Trial by trial: a nanobody on the helix-turn-helix domain of an AraC/XylS-type protein

The surface covered here is mostly helical, and it mixes greasy side chains with histidines, acids and a good many arginines. It belongs to the HTH araC/xylS-type domain-containing protein from the Pseudomonas aeruginosa group, possibly one domain of a longer chain. Such domains typically bind DNA. The binder was a nanobody, which reached this surface with its three CDR loops and part of its framework.

Nothing here was measured: every structure and every binding effect is a computer prediction.

Target sequence: MARFHSLFLAETGQTPMDYARSRRLHQAHELLLESSLAVGEIAARVGYASQSAFTAALVREFGVTPRQLRRESRDKTG
Starting binder sequence: EVQLVESGGGVVQPGGSLRLSCVASRIISSIDYMAWYRQTPGNQRDWLATILGSGSTYYADSVKGRFTVSRDNAKNTVYLQMNSLRPEDTALYYCRDIRNNYWGQGTLVTVSS

Predicted structure:
Amino acid sequence: MARFHSLFLAETGQTPMDYARSRRLHQAHELLLESSLAVGEIAARVGYASQSAFTAALVREFGVTPRQLRRESRDKTG
Amino acid sequence: EVQLVESGGGVVQPGGSLRLSCVASRIISSIDYMAWYRQTPGNQRDWLATILGSGSTYYADSVKGRFTVSRDNAKNTVYLQMNSLRPEDTALYYCRDIRNNYWGQGTLVTVSS
């Protein structure tokens, strides 16, 4: 019981840093799919100092690069 | 309201296999951008695998070759097949609808002899 509660509290404790990072990367995800903004521009808008840092964060969070994500979106619309 | 429900977790010996399921509710009209994560106490959630609408799959290096993500659109379900399990795979496993940013409640996997 106590160990199980600790796992849930750690999960639901929702550190401000984890929440903010997740929201920024989700916003970037939306911009990549729904706009024609350059990848560097999106990276800057969501607070990354470089395109390479942004790409690494996106891959870590979603498993895809900005280019892969945009190719997937464009292919679906034909 | 619950949008994603993971199941299939349990206790398994090292070297064993489990298949996790993530059933999406009817309010999720498409499961074409789904991913799996896991979390150990005191750590961030780690990304494991992603499946895209095209069927393309991507894997973290730590699970590549051992885990396979797949989708059954008729059942509105995404699966994670986990083979050759190790004690370090012990974690709470989550699925995520990336398009809508929904998370499930998680299913616990324990790999222990």
């Amino acid at each position: 019981m106590a160990r199980f509660h600790s796992l849930f509290l750690a999960e639901t404790g929702q550190t401000p840093m984890d929440y903010a990072r997740s929201r920024r990367l989700h916003q970037a995800h939306e911009l990549l799919l729904e706009s024609s903004l350059a990848v560097g521009e999106i990276a800057a808008r969501v607070g990354y100092a470089s395109q390479s840092a942004f790409t690494a964060a996106l891959v870590r969070e979603f498993g895809v690069t900005p280019r892969q994500l945009r190719r997937e979106s464009r292919d679906k619309t034909g | 309201e619950v949008q994603l429900v993971e199941s299939g977790g349990g206790v398994v010996q090292p070297g064993g296999s489990l298949r996790l399921s993530c059933v999406a509710s009817r309010i999720i009209s498409s499961i074409d951008y789904m991913a799996w994560y896991r979390q150990t106490p005191g750590n961030q959630r780690d990304w494991l695998a992603t499946i895209l609408g095209s069927g393309s799959t991507y894997y973290a290096d730590s699970v590549k070759g051992r885990f396979t993500v797949s989708r059954d659109n008729a059942k509105n379900t995404v699966y994670l097949q986990m083979n050759s399990l190790r004690p370090e795979d012990t974690a709470l496993y989550y699925c995520r609808d990336i398009r809508n940013n929904y998370w499930g409640q998680g299913t616990l996997v324990t790999v222990s002899s």

Residues were numbered sequentially along each chain, not by an antibody scheme. In the starting model, the binder's Trp47 packed against the target's Phe62 and Gly63, its Tyr33 lay on His29 and Leu69, and its Arg96 formed a salt bridge with Glu61. Each trial below was compared with the best design so far.

Trial 1. Were p.Ser54Tyr and p.Asn100Gln made together, recognition of the target was predicted to continue about unaltered, so the starting design was kept. In CDR2, Ser54 had hydrogen-bonded to the target's Glu72 through both backbone and side chain; Tyr54 gave that up and lay against Lys76 instead. In CDR3, residue 100 only grazed His26 before and after. Perhaps the new aromatic contact offset the lost polar ones.

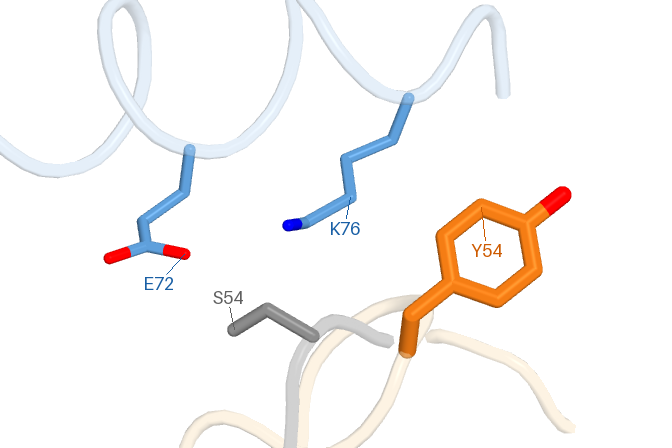
Close-up of p.Ser54Tyr, with the old side chain in gray, the new one in orange and the target's Glu72 and Lys76 in blue. The close-ups each come from a single predicted structure, whose polar contacts are dashed; the text counts only contacts that most of the models share.

Trial 2. For the binder in complex with the target, p.Arg96Ile was predicted to be a strongly affinity-reducing change, and it was not carried forward. Arg96, in CDR3, had made a salt bridge with the target's Glu61. The model could not place Ile96 with confidence. An uncharged side chain cannot replace that salt bridge, which is the likely reason.

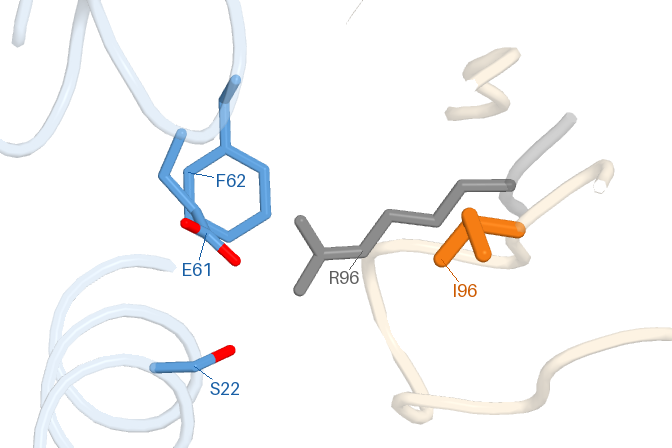
Close-up of p.Arg96Ile, with the target's Ser22, Glu61 and Phe62.

Trial 3. With p.Arg96Trp introduced, the predicted affinity of the binder for the target fell sharply, and the best design so far stayed as it was. The same salt bridge to the target's Glu61 was at stake, and again the new side chain had no reliable position. Tryptophan brings bulk and aromaticity but no positive charge, so the same inference holds.

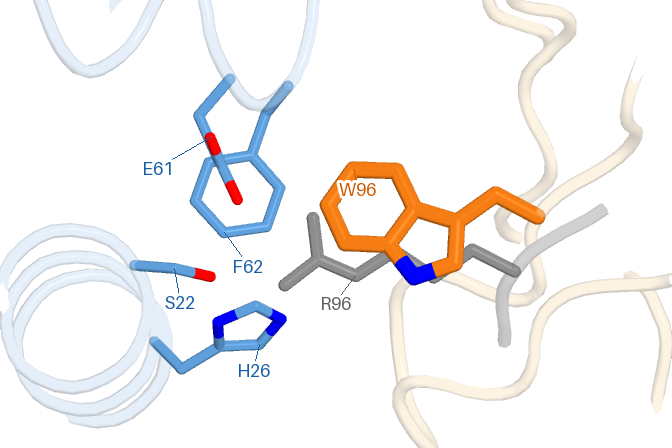
Close-up of p.Arg96Trp, with the target's Ser22, His26, Glu61 and Phe62.

Trial 4. Relative to the best design so far, p.Ser54Lys with p.Ile98Leu probably bound better, by prediction, and the pair became the new best. Lys54 kept a backbone hydrogen bond with the target's Glu72, reached the backbone of Arg71 with its side chain, and lay against Glu72 and Asp75. In CDR3, Ile98 had hydrogen-bonded to His26 through its backbone and touched His29 and Phe62; Leu98 kept only Phe62. The binder also shifted, and its Tyr58 gained a hydrogen bond to Glu72. A positive lysine plausibly suits two acids, but the trial could not divide the credit between the two substitutions.

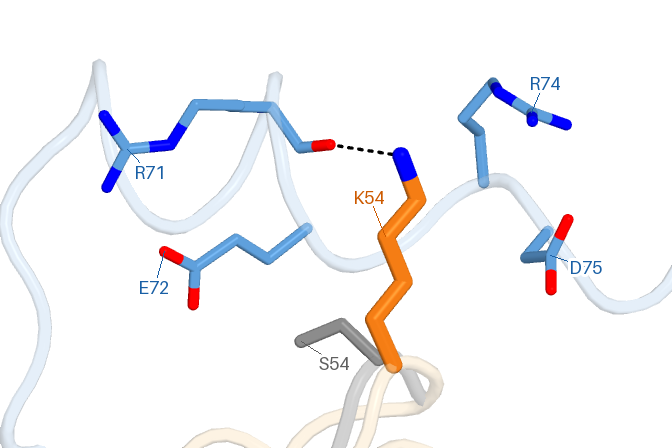
Close-up of p.Ser54Lys, the old binder laid onto the new pose, with the target's Arg71, Glu72, Arg74 and Asp75.

Trial 5. There was reason to expect that p.Leu52Met made binding to the target weaker, and it was set aside. In CDR2, Leu52 had rested on the target's Val64 and Glu72. Met52 kept both and added Leu69, yet the binder's Lys54 lost its backbone hydrogen bond with Glu72. That loss may have mattered, though the contacts at position 52 itself don't explain the result.

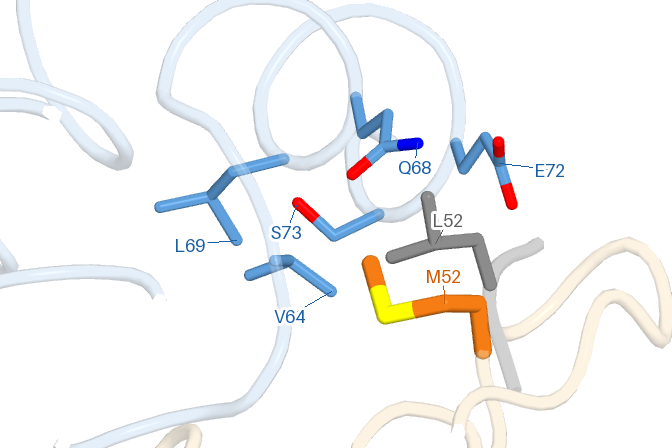
Close-up of p.Leu52Met, with the target's Val64, Gln68, Leu69, Glu72 and Ser73.

Trial 6. Were p.Leu52Tyr made, recognition of the target was predicted to improve, and this substitution was carried forward. Tyr52 lay on the target's Leu69 and Glu72, giving up Val64. The binder shifted: its Gln39 gained contacts with Thr12 and Gly13, while its Tyr33 lost His29 and Leu69. The larger aromatic ring probably helped, although the shift makes its own share hard to judge.

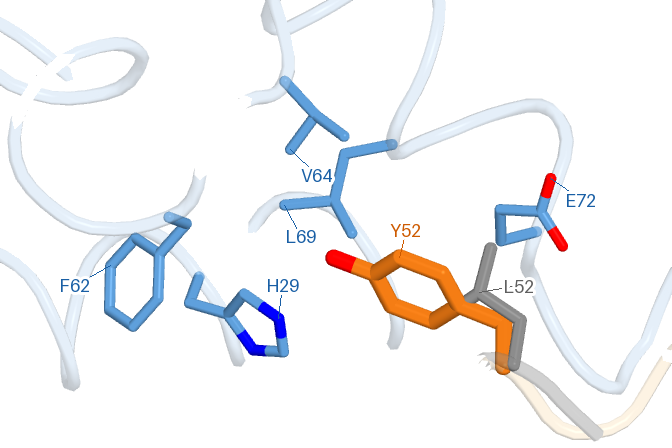
Close-up of p.Leu52Tyr, the old binder laid onto the new pose, with the target's His29, Phe62, Val64, Leu69 and Glu72.

Trial 7. For the binder in complex with the target, p.Arg99Asn was predicted to be an affinity-enhancing change, and it became the new best. In CDR3, Arg99 had sat against the target's Arg74, one positive charge beside another. Asn99 hydrogen-bonded to Arg74 instead. Relief of that repulsion is the likely reason. In the updated model, the binder's Tyr52 also hydrogen-bonded to the target's His29.

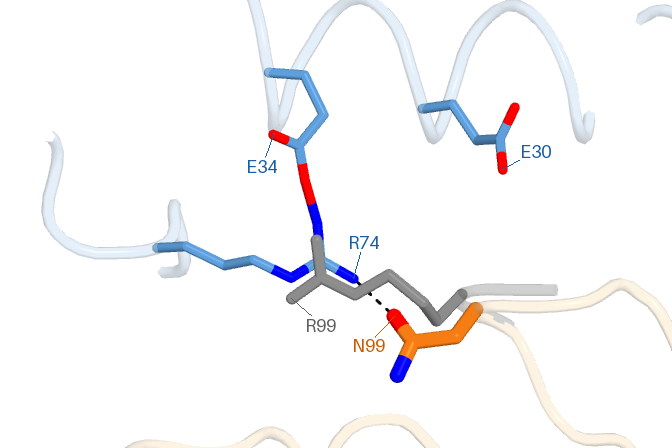
Close-up of p.Arg99Asn, with the target's Glu30, Glu34 and Arg74.

Trial 8. With p.Tyr52Asn introduced, the predicted affinity of the binder for the target fell sharply, and the substitution was dropped. Tyr52 had hydrogen-bonded to the target's His29 and covered Leu69 and Glu72. The position of Asn52 was too uncertain to read. Asparagine is smaller and has no ring, so it probably could not cover the same ground.

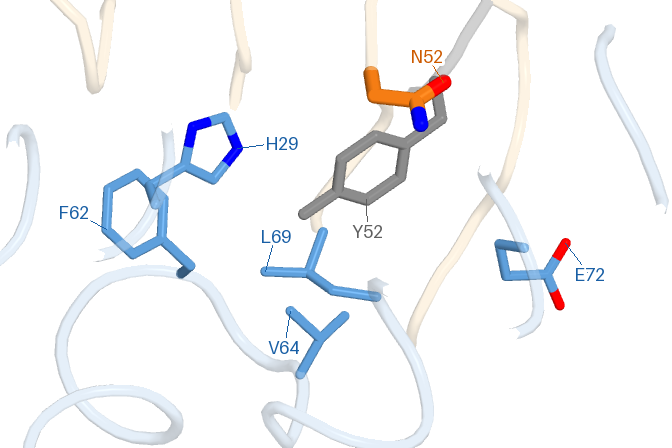
Close-up of p.Tyr52Asn, with the target's His29, Phe62, Val64, Leu69 and Glu72.

Trial 9. Relative to the best design so far, p.Arg96Ser probably bound far worse, by prediction, and was not kept. By now Arg96 hydrogen-bonded to the target's Ser22, bridged to Glu61 and lay on Phe62. Ser96 did little more than brush His26. Serine is short and uncharged, which plausibly accounts for the loss.

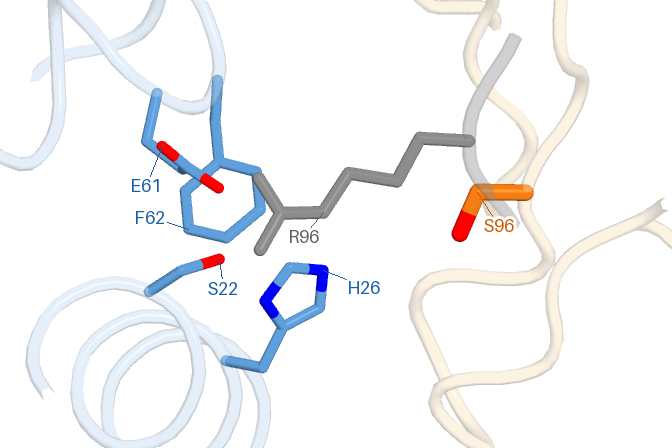
Close-up of p.Arg96Ser, with the target's Ser22, His26, Glu61 and Phe62.

Trial 10. There was reason to expect that p.Tyr58Asn made binding to the target much weaker, so the best design so far stood. In CDR2, Tyr58 had packed against the target's Val64 and Glu72 and hydrogen-bonded to Glu72. Asn58 turned to Gly63 and Gln68, and the binder shifted. The new hydrogen bonds apparently did not make up for the missing aromatic ring.

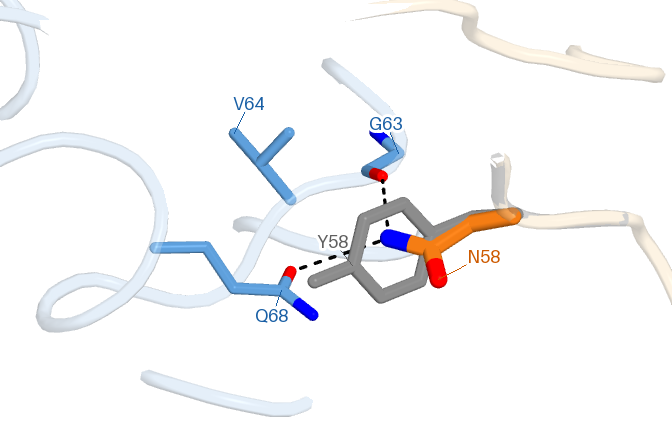
Close-up of p.Tyr58Asn, the old binder laid onto the new pose, with the target's Gly63, Val64 and Gln68.

Trial 11. Were p.Arg96His made, recognition of the target was predicted to deteriorate badly, and the substitution went no further. His96 hydrogen-bonded to the target's His26 and lay against it, but contacts with Ser22, Glu61 and Phe62 were gone, and the binder shifted. Histidine is shorter than arginine and usually carries little charge, so it was probably a poor partner for Glu61.

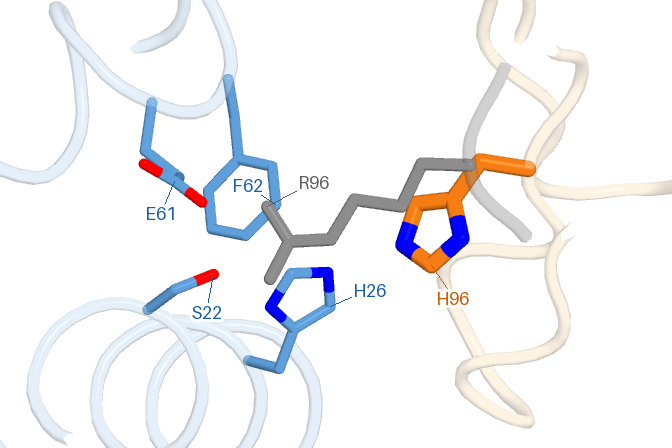
Close-up of p.Arg96His, with the target's Ser22, His26, Glu61 and Phe62.

Trial 12. For the binder in complex with the target, p.Tyr52Asp with p.Ser56Arg was predicted to be a strongly affinity-reducing change, and neither was retained. Both sit in CDR2, where Tyr52 had touched the target's His29, Leu69 and Glu72, and Ser56 had hydrogen-bonded to Glu72. Neither replacement could be placed reliably. Aspartate near Glu72 would put two negative charges together, a possible reason, but the trial did not separate the pair.

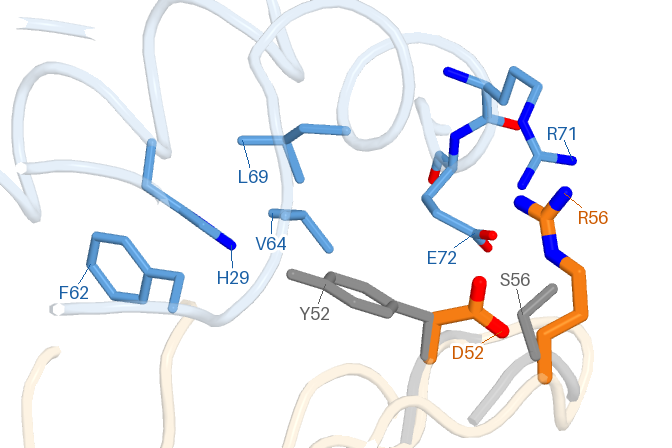
Close-up of p.Tyr52Asp and p.Ser56Arg, the variant laid onto the earlier design's pose, with the target's His29, Phe62, Val64, Leu69, Arg71 and Glu72.

Trial 13. With p.Leu98Gln introduced, the predicted affinity of the binder for the target fell sharply, and Leu98 stayed. Leu98 had packed against the target's His29 and Phe62, with a backbone hydrogen bond to His26. Gln98 kept that bond and Phe62 but lost His29, and the binder's Gln44 lost Asp18 and Arg21. A polar side chain is probably less at home against Phe62.

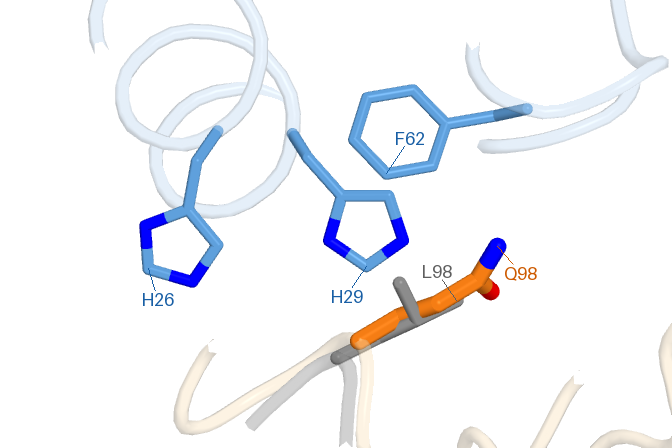
Close-up of p.Leu98Gln, with the target's His26, His29 and Phe62.

Trial 14. Relative to the best design so far, p.Tyr52Arg probably bound far worse, by prediction, and Tyr52 was kept. Arg52 did form a salt bridge with the target's Glu72, but it lost Leu69 and the hydrogen bond to His29, and the binder shifted. Charge pairing apparently could not stand in for the aromatic ring here.

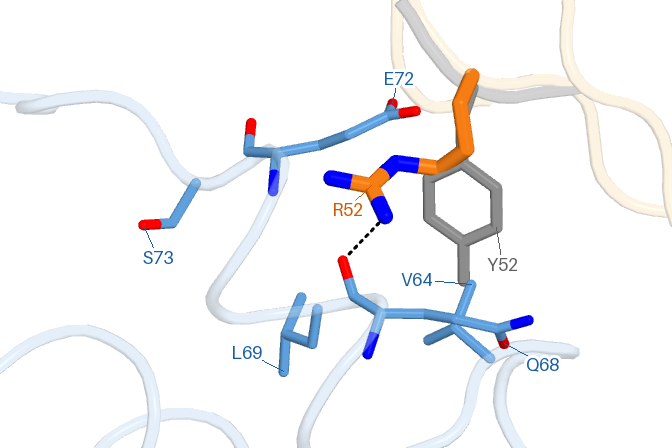
Close-up of p.Tyr52Arg, the old binder laid onto the new pose, with the target's Val64, Gln68, Leu69, Glu72 and Ser73.

Trial 15. There was reason to expect that p.Tyr52Val with p.Tyr58His made binding to the target much weaker, and both were discarded. Val52 touched only Glu72 on the target. His58 kept Val64 and a hydrogen bond to Glu72. The binder shifted, and its Asp32 gained a salt bridge with Lys76. Valine's small size may have cost contact, but the two effects cannot be told apart.

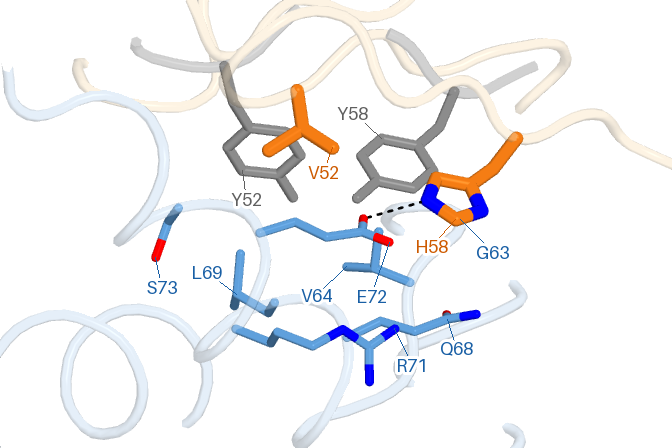
Close-up of p.Tyr58His and p.Tyr52Val, with the target's Gly63, Val64, Gln68, Leu69, Arg71, Glu72 and Ser73.

Trial 16. Were p.Tyr52Trp made, recognition of the target was predicted to deteriorate badly, and the best design so far was unchanged. Trp52 still covered the target's Leu69 and Glu72 but no longer hydrogen-bonded to His29, a bond the binder's Tyr33 picked up instead. Tryptophan is bulkier and lacks tyrosine's hydroxyl, which may be why an aromatic ring alone was not enough.

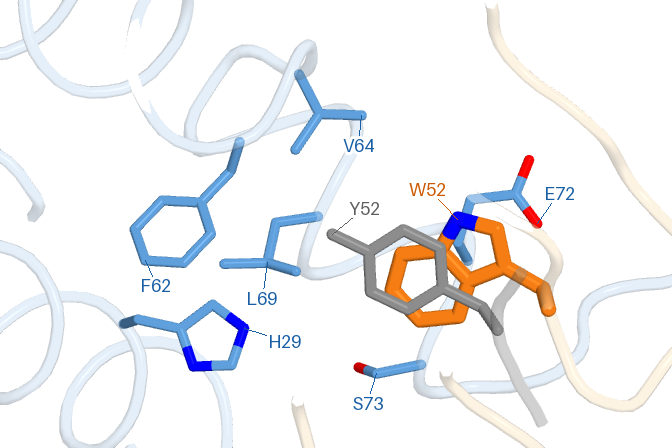
Close-up of p.Tyr52Trp, with the target's His29, Phe62, Val64, Leu69, Glu72 and Ser73.

Trial 17. For the binder in complex with the target, p.Tyr58Trp was predicted to be a strongly affinity-reducing change, and Tyr58 remained. It had lain on the target's Val64 and Glu72 and hydrogen-bonded to Glu72. Trp58 had no dependable position, so the contacts explain little; its extra bulk may not have fitted.

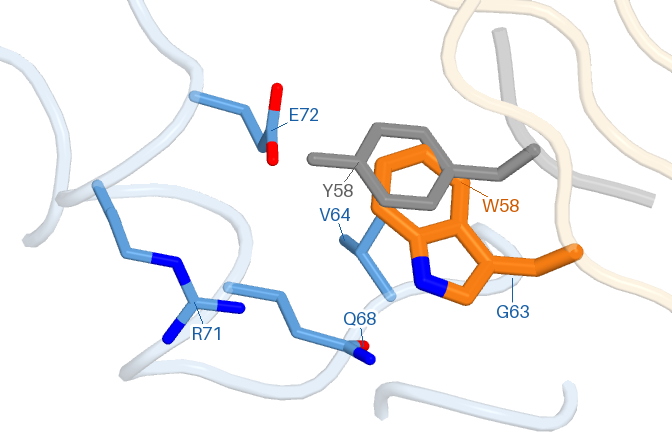
Close-up of p.Tyr58Trp, with the target's Gly63, Val64, Gln68, Arg71 and Glu72.

Trial 18. With p.Ser56Trp introduced, the predicted affinity of the binder for the target fell sharply, and Ser56 was kept. This small CDR2 residue had hydrogen-bonded to the target's Glu72. Trp56 could not be placed with confidence. Its far larger side chain probably did not suit the space serine had used.

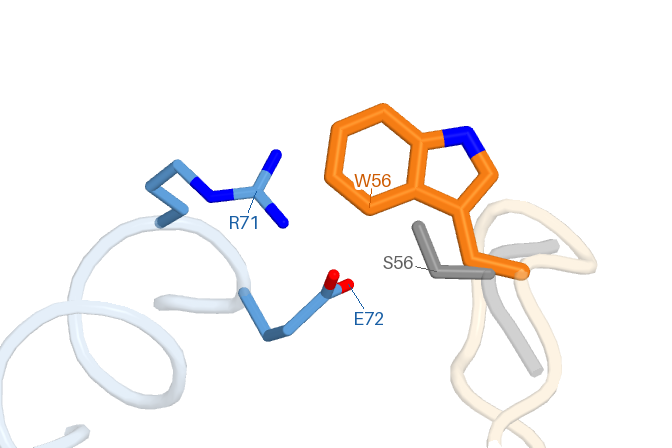
Close-up of p.Ser56Trp, the variant laid onto the earlier design's pose, with the target's Arg71 and Glu72.

The overall best was therefore the design from trial 7, carrying p.Leu52Tyr, p.Ser54Lys, p.Ile98Leu and p.Arg99Asn. It was predicted to bind far better than the start, with moderate confidence in its modelled interface.

Final binder sequence: EVQLVESGGGVVQPGGSLRLSCVASRIISSIDYMAWYRQTPGNQRDWLATIYGKGSTYYADSVKGRFTVSRDNAKNTVYLQMNSLRPEDTALYYCRDLNNNYWGQGTLVTVSS

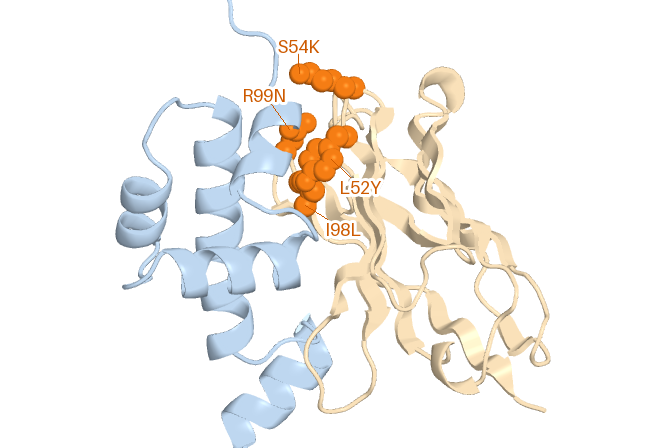
The whole final complex, with the target in pale blue, the binder in pale orange and the side chains that differ from the start as orange spheres.

What, then, did this target want from a binder? The predictions favored an arginine at position 96, facing the target's Glu61; isoleucine, tryptophan, serine and histidine all fared far worse there. They favored tyrosine at 52, over Leu69 and Glu72 and within reach of His29. Leucine and methionine were weaker in the earlier design, and asparagine, arginine and tryptophan were each much weaker later. Tyrosine also looked best at 58, beside Val64 and Glu72, where neither asparagine nor tryptophan would do.

At 98, against Phe62 and His29, a greasy leucine was favored over glutamine; whether it beat isoleucine was never isolated. Lysine at 54 suited the acidic stretch around Glu72 and Asp75, though it arrived together with that leucine. At 99, beside Arg74, a neutral asparagine was favored over a positive arginine. At 56, the small serine that met Glu72 was favored over tryptophan; arginine was tried only alongside another substitution.

The things to avoid, on these predictions, were losing the positive charge opposite Glu61, setting a positive charge against Arg74, and trading the CDR2 tyrosines for either smaller polar residues or bulkier tryptophan.